Scientist: How does the starting design, a 64-residue minibinder, sit on this AIG2-like gamma-glutamylcyclotransferase domain protein from a Euryarchaeota archaeon?

Target: MDMTSSMPYFGYGSNLDEEDWIHFCAKRGFDSSGMVEIGVAFLVGYEMKFHYFSKGRNGGAADVVRSDSNSEVPGVLFNLNEEAWRAMDTKEGHPNYYQRKQVTVRTSEGDIDAITYTVVAEKIREDYQQPTSEYETLIRNGLLRRDLPTTALDQALL

Starting binder: NRPYERLARFQFTGYDLTEAEQEQIREYVRQDFAELRAEGIELSTDEEIEDVILDVIADYQAEP

This is the structural model for those sequences.
Amino acid sequence: MDMTSSMPYFGYGSNLDEEDWIHFCAKRGFDSSGMVEIGVAFLVGYEMKFHYFSKGRNGGAADVVRSDSNSEVPGVLFNLNEEAWRAMDTKEGHPNYYQRKQVTVRTSEGDIDAITYTVVAEKIREDYQQPTSEYETLIRNGLLRRDLPTTALDQALL
Amino acid sequence: NRPYERLARFQFTGYDLTEAEQEQIREYVRQDFAELRAEGIELSTDEEIEDVILDVIADYQAEP
């Protein structure tokens, strides 16, 4: 277990949607208030991919993978308390489906080290795994609500 | 056979799952059994079978 709970979480997927997080926490008995948004950020040198089929989403779920230096994935930094980290691990199916990964993200105030979740190698498929319209909408609306670009998402859906 | 029989008697007691969700999980488990069989992997103990079932439940309940 990562004991550095003071490091922020970088979200690029469904957790950009506050209602999705609140609903999950309520369903699973977690206090949703432990996830506090800090601000927007960019994961430089990565691209978004849909190459993992999530049974919980009944469709493709988002991942980020290394790409060229011109690529970046927009997202949001959050502070999580200890309960929120446990809820996030559960929501992401850690460690069997998503793994925690330390990344550096760019903000308007400089680079920040953060923890994100990426799909474990064992669950990556070779082919595109189409997300449901509902899942795509969670990400798209999360980006648009914060005036973030949708280009990384649009490229992952091609 | 044994994997399908064990699945049929598996109790979802203690999970926050509707009957519709339980049936979706059973269908996913049957698909995993078929995939493993096609790869030549035999599930010969209840523990091995239950591990597949529990893994599907965890995947189903995740909302990444």
């Amino acid at each position: 277990m990562d004991m550095t709970s003071s490091m922020p979480y970088f979200g690029y997927g469904s957790n950009l949607d506050e209602e999705d997080w609140i609903h999950f926490c309520a369903k699973r008995g977690f206090d949703s208030s432990g996830m506090v948004e800090i601000g927007v950020a960019f994961l430089v040198g990565y691209e978004m991919k849909f190459h993992y089929f999530s049974k919980g989403r009944n469709g493709g779920a988002a991942d980020v993978v290394r790409s060229d230096s011109n690529s970046e994935v927009p997202g949001v930094l959050f502070n999580l308390n200890e309960e929120a980290w446990r809820a996030m691990d559960t929501k992401e199916g850690h460690p069997n489906y998503y793994q925690r990964k330390q990344v550096t993200v760019r903000t308007s105030e400089g680079d920040i080290d953060a923890i994100t979740y990426t799909v474990v190698a064992e669950k990556i498929r070779e082919d595109y795994q189409q997300p449901t319209s509902e899942y795509e909408t969670l990400i798209r609306n999360g980006l648009l609500r914060r005036d973030l670009p949708t280009t990384a998402l649009d490229q992952a859906l091609l | 056979n044994r994997p399908y029989e064990r699945l049929a008697r598996f109790q979802f007691t203690g999970y926050d799952l509707t009957e519709a969700e339980q049936e979706q999980i059973r269908e996913y488990v049957r698909q995993d059994f078929a995939e493993l069989r096609a790869e030549g992997i035999e599930l010969s103990t209840d523990e091995e079978i239950e591990d597949v079932i529990l893994d599907v439940i965890a995947d189903y309940q995740a909302e990444p």

Colleague: All the structures and outcomes here are computed, and none is measured. The binder's second helix (Tyr28, Asp32) and third helix (Val56, Asp59, Tyr60) gather around the target's Lys55 loop. Its tail, ending in Glu63 and Pro64, reaches the target's Phe24, Arg57 and Lys91.

Scientist: The first mutant changes the binder's Glu63 to Phe. The glutamate lies against the target's Phe24, close to Asp20.

Colleague: That swap is predicted to be advantageous, so it carries forward. The ring packs against the target's Asp20, Phe24, Arg57 and Lys91, and the backbone hydrogen bonds persist. It probably helps both to remove a negative charge near Asp20 and to add nonpolar surface.

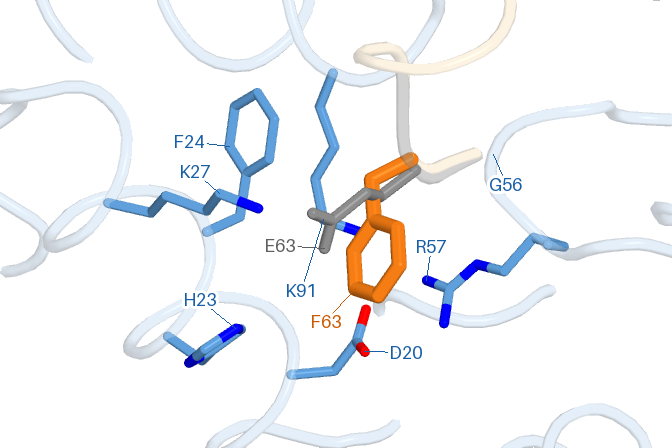
Glu63 to Phe near the target's Asp20, Phe24, Arg57 and Lys91, with the old side chain gray, the new one orange and target residues blue. These views use one predicted model apiece and draw its polar contacts as dashes; some don't hold up in repeat predictions, and the text doesn't count them.

Scientist: What about Tyr28 to Phe with Asp59 to Glu? The tyrosine touches the target's Phe53 and Lys55 and hydrogen-bonds to Asn58; the aspartate contacts Tyr52, Lys55, Gly56 and Tyr97.

Colleague: Predicted binding is stronger, and both swaps join the best design so far. Phe28 keeps the packing and now rests against the target's Asn58. Glu59 forms salt bridges with the target's Lys55 and Lys123, while the binder's Asp55 loses its own to Lys123. The longer reach may help, but neither swap can take the credit alone.

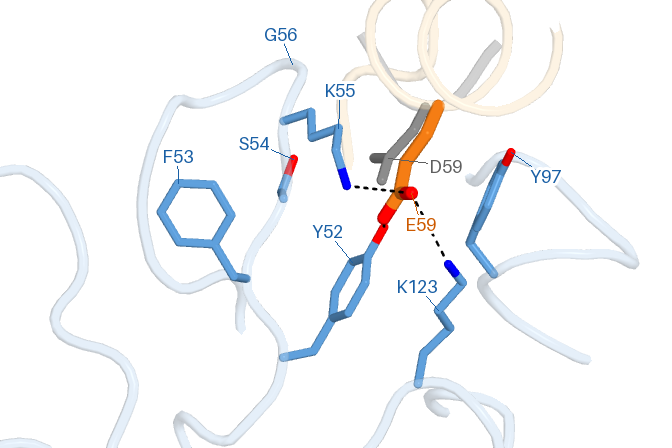
Asp59 to Glu among the target's Tyr52, Lys55, Tyr97 and Lys123.

Scientist: Next is Phe63 to Asp, replacing the ring that covers the target's Asp20, Phe24, Gly56 and Arg57.

Colleague: It is expected to hurt badly. Asp63 still touches the target's Phe24 and Arg57, but hydrogen bonds to Tyr97 and the salt bridge from the binder's Glu59 to Lys123 disappear. A small acid probably suits this partly nonpolar patch near Asp20 poorly.

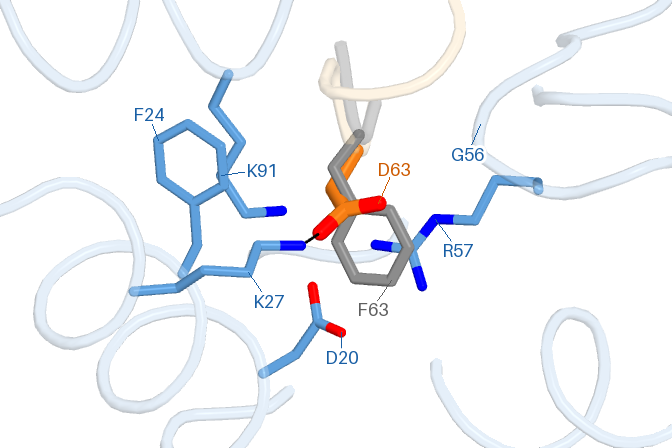
Phe63 to Asp near the target's Asp20, Phe24 and Arg57.

Scientist: And Gln31 to Glu together with Phe63 to Thr? The glutamine has no lasting target contact, while the ring sits on the target's Phe24 patch.

Colleague: The pair is computed to be unfavorable. Glu31 makes no stable contact either, and Thr63 retains only backbone hydrogen bonds. Lost packing is the likelier cause, though the swaps are not separated.

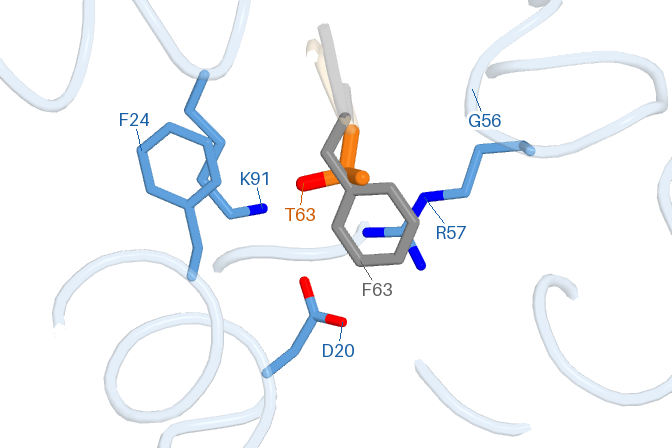
Phe63 to Thr beside the target's Phe24, Arg57 and Lys91.

Scientist: In the second helix, Phe28 rests on the target's Phe53, Lys55 and Asn58. How does Phe28 to Leu fare?

Colleague: Predicted binding is much weaker. Leu28 has no persistent contact, and the binder shifts, with its Asp32 and Val56 letting go of the target's Lys55. A flat ring seems to seat this helix in a way that a branched side chain cannot.

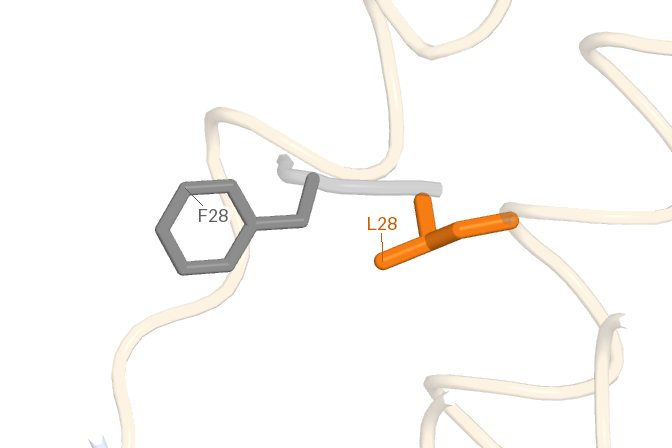
Phe28 to Leu, with the old binder overlaid on the new pose and no target residue near enough to draw.

Scientist: Suppose we combine Val56 to Ile and Phe63 to Ser. The valine touches the target's Lys55, and the ring covers Phe24 and its neighbors.

Colleague: That mutant is predicted to be very damaging. Ile56 still meets the target's Lys55, but Ser63 packs only against Lys91, and the binder's Glu59 loses its bridge to Lys123. Either lost tail packing or added bulk in the helix could be responsible.

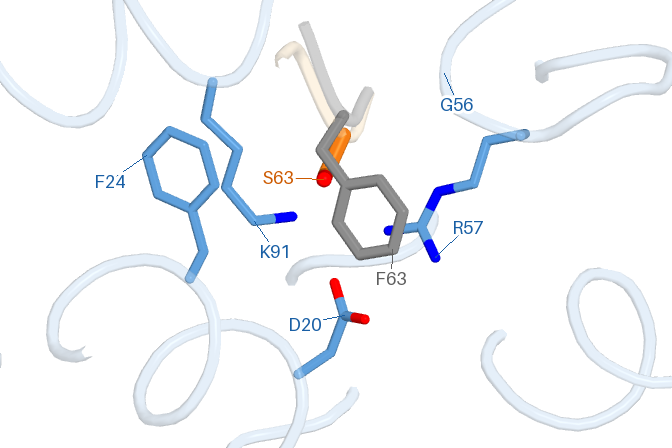
Phe63 to Ser near the target's Phe24, Arg57 and Lys91.

Scientist: The backbone of the binder's Gln61 hydrogen-bonds to the target's Arg28. What does Gln61 to Arg do?

Colleague: It is predicted to be tolerated, with no real gain, so Gln61 stays. The backbone bond survives, and the new side chain lies against the target's Arg28. Added packing and repulsion between the positive charges may cancel.

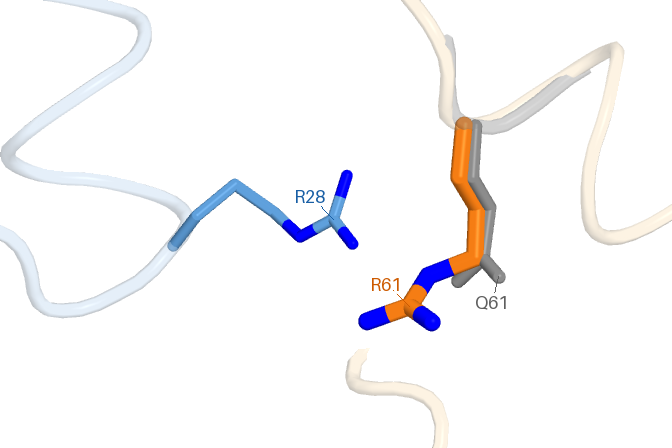
Gln61 to Arg beside the target's Arg28.

Scientist: Then Glu59 to Leu? The glutamate bridges the target's Lys55 and Lys123 and touches Tyr52 and Tyr97.

Colleague: This is computed to be strongly unfavorable. The predicted placement is too uncertain to describe new contacts. Leucine can form neither salt bridges nor side-chain hydrogen bonds, which plausibly matters between these lysines.

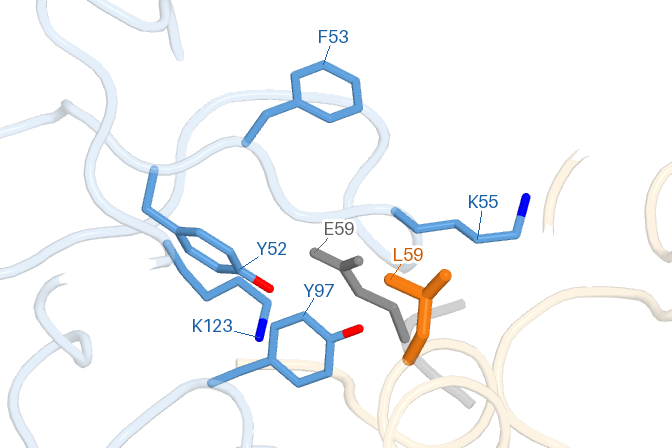
Glu59 to Leu with the target's Tyr52, Lys55, Tyr97 and Lys123.

Scientist: The binder's Asp32 also forms a salt bridge with the target's Lys55. What about Asp32 to Glu?

Colleague: Predicted binding is essentially unchanged, and Asp32 remains. Glu32 only grazes the lysine, so a close salt bridge seems dispensable here, at least while the negative charge is kept.

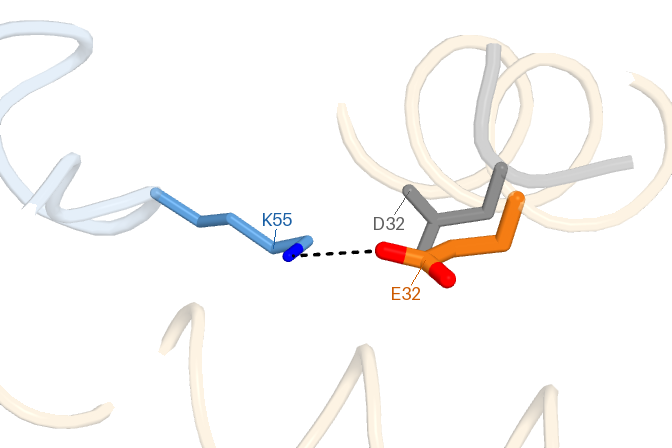
Asp32 to Glu near the target's Lys55.

Scientist: In the best design so far, Glu21 pairs with the target's Lys27. What happens with Glu21 to Arg?

Colleague: The swap is expected to hurt a great deal. Arg21 finds no stable partner. Reversing the charge removes the salt bridge and probably makes the second helix less welcome beside the target's positive Lys27.

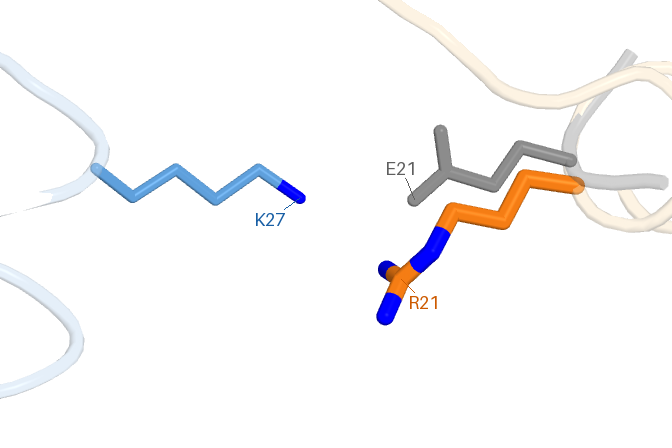
Glu21 to Arg near the target's Lys27.

Scientist: How about Phe63 to Ser alone, taking the ring off the target's Asp20, Phe24, Gly56 and Arg57?

Colleague: Predicted binding is weaker. Ser63 touches the target's Phe24 and Lys91 and keeps the backbone bonds, but it is probably too small to cover the patch. The drop is milder than when Ile56 accompanies it, suggesting that the isoleucine adds a cost of its own.

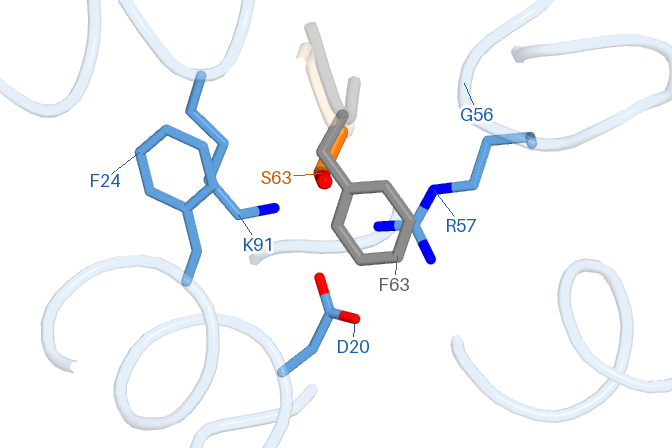
Phe63 to Ser alone, near the target's Asp20, Phe24 and Lys91.

Scientist: Now Phe28 to Lys, where the ring meets the target's Phe53, Lys55 and Asn58?

Colleague: It is predicted to be severely damaging. Lys28 makes no lasting contact, and the binder's salt bridges from Glu21 and Asp32 vanish, as they do with leucine. Since an uncharged replacement fares similarly, the missing ring is a likelier explanation than charge alone.

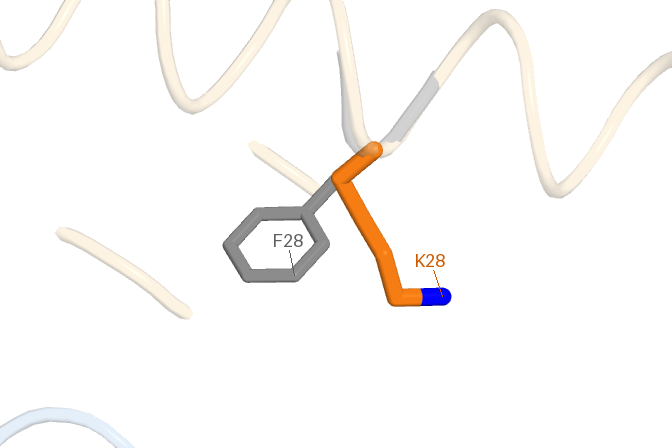
Phe28 to Lys, with the old binder superimposed on the new pose and no target residue within drawing range.

Scientist: Next comes Asp32 to Pro, at the acid that pairs with the target's Lys55.

Colleague: Predicted binding is far weaker. Pro32 has no steady partner, and the binder's Phe28 leaves the target's Phe53 and Lys55. Glutamate is tolerated here with little contact, so proline probably does more than remove a salt bridge: lacking a backbone NH, it may distort the helix.

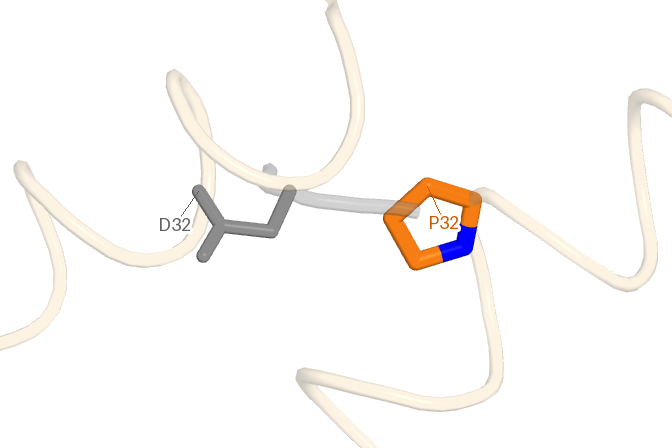
Asp32 to Pro, with the old binder overlaid on the new pose and no target residue close enough to show.

Scientist: And Val56 to Ala, in the third helix against the target's Lys55?

Colleague: That is expected to help, and it becomes the best design so far. Ala56 still touches the lysine, while the binder's Asp55 gains packing against the target's Tyr97 and a salt bridge to Lys123. Alanine favors helices, and its small size may let this one settle closer.

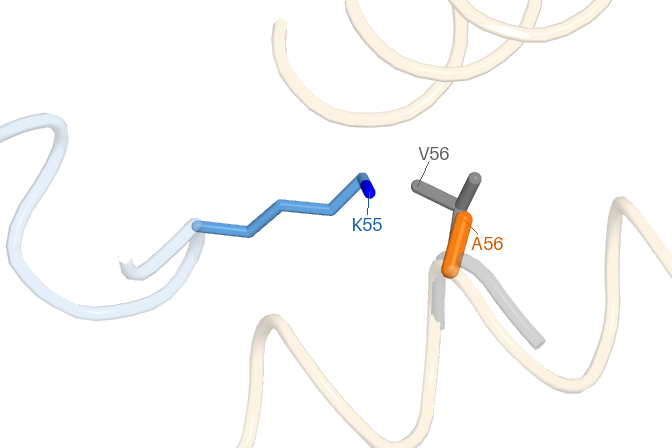
Val56 to Ala beside the target's Lys55.

Scientist: What of Phe63 to Met? The ring now touches the target's Asp20, Phe24, Gly56, Arg57 and Lys91.

Colleague: Methionine is predicted to be tolerated, about level with Phe63, which stays. It packs against the target's Phe24, Gly56 and Arg57. This suggests that the patch needs a large nonpolar side chain, not necessarily an aromatic one.

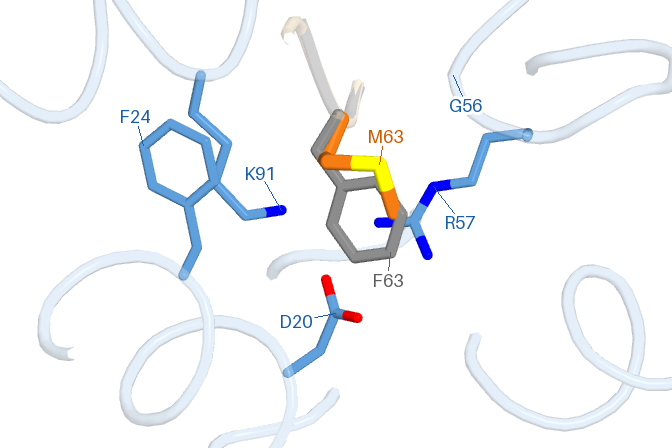
Phe63 to Met against the target's Phe24, Gly56 and Arg57.

Scientist: The binder's Ala56 rests on the target's Lys55. How does Ala56 to Asp compare?

Colleague: It is computed to be unfavorable. Asp56 does form a salt bridge with the lysine, but the binder's Asp55 loses contacts with the target's Tyr97 and Lys123. Another acid may crowd its negative neighbors, and aspartate suits a helix less well than alanine.

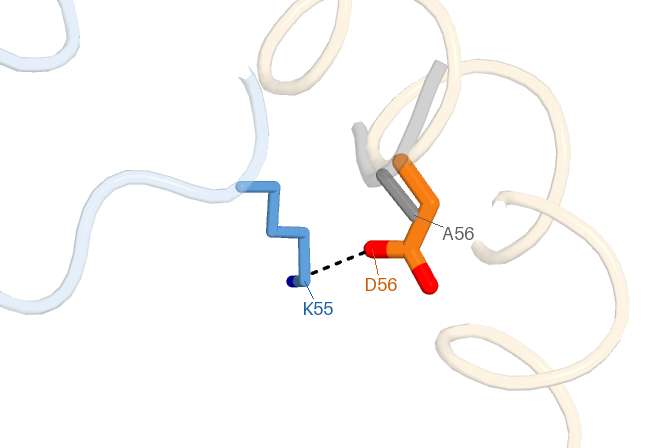
Ala56 to Asp beside the target's Lys55.

Scientist: What about Phe63 to Glu, restoring the starting residue where the ring covers the target's Phe24 patch?

Colleague: Predicted binding is much weaker. Glu63 gains a salt bridge to the target's Lys27, but the binder's Glu21 loses its own, and negative charge again lies near the target's Asp20. That repulsion and the reduced packing probably outweigh the new bridge.

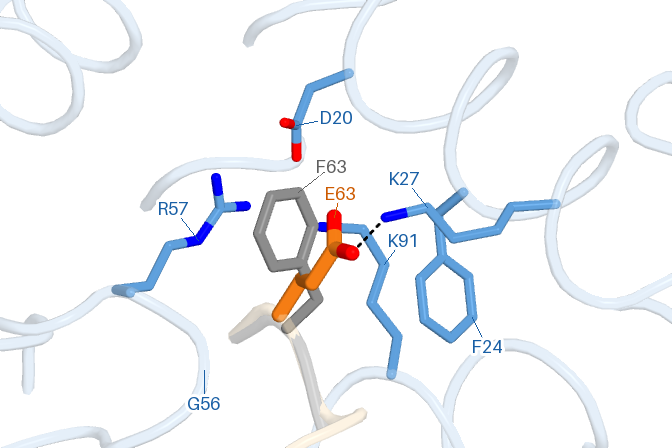
Phe63 to Glu near the target's Asp20, Phe24 and Lys27.

Scientist: Consider Asp32 to Ser with Phe63 to Asn. The acid pairs with the target's Lys55, and the ring packs around Phe24 and Arg57.

Colleague: Together they are predicted to be highly damaging. Ser32 has no stable contact, and the binder's Phe28 comes off the target's Phe53 and Lys55. Asn63 hydrogen-bonds to the target's Arg57 but covers less of the patch. Both sites may suffer, and the blame cannot be divided.

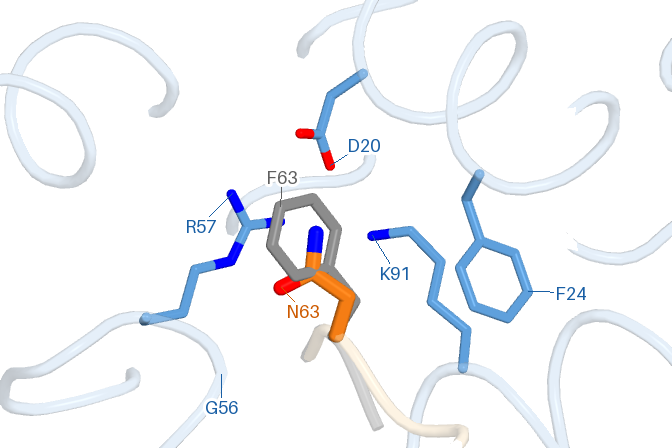
Phe63 to Asn near the target's Phe24, Arg57 and Lys91.

Scientist: Which design is best overall?

Colleague: The one combining Tyr28 to Phe, Val56 to Ala, Asp59 to Glu and Glu63 to Phe. Its predicted binding is far stronger than the starting design's, and its interface is modelled with confidence.

Final binder: NRPYERLARFQFTGYDLTEAEQEQIREFVRQDFAELRAEGIELSTDEEIEDVILDAIAEYQAFP

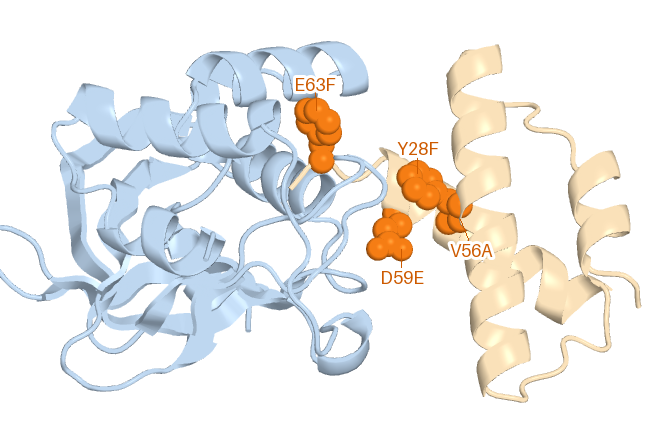
The whole final complex, with the target pale blue, the binder pale orange and side chains that differ from the start as orange spheres.

Scientist: So what does this target want from a binder?

Colleague: The predictions favor surrounding the target's Lys55 with an aromatic ring at binder position 28, a small uncharged residue at 56, and a glutamate at 59 that also reaches Lys123. They favor a large nonpolar residue at 63, Phe or Met, against the target's Phe24 and Arg57, and an acid at 21 facing Lys27. Position 32 accepts Asp or Glu, and 61 accepts Gln or Arg.

They argue against acids or small polar residues at 63, losing the ring at 28, Arg at 21, Pro at 32, Leu at 59, and Asp or probably extra bulk at 56. In these predictions, a new salt bridge is a poor trade when it displaces contacts the binder already has.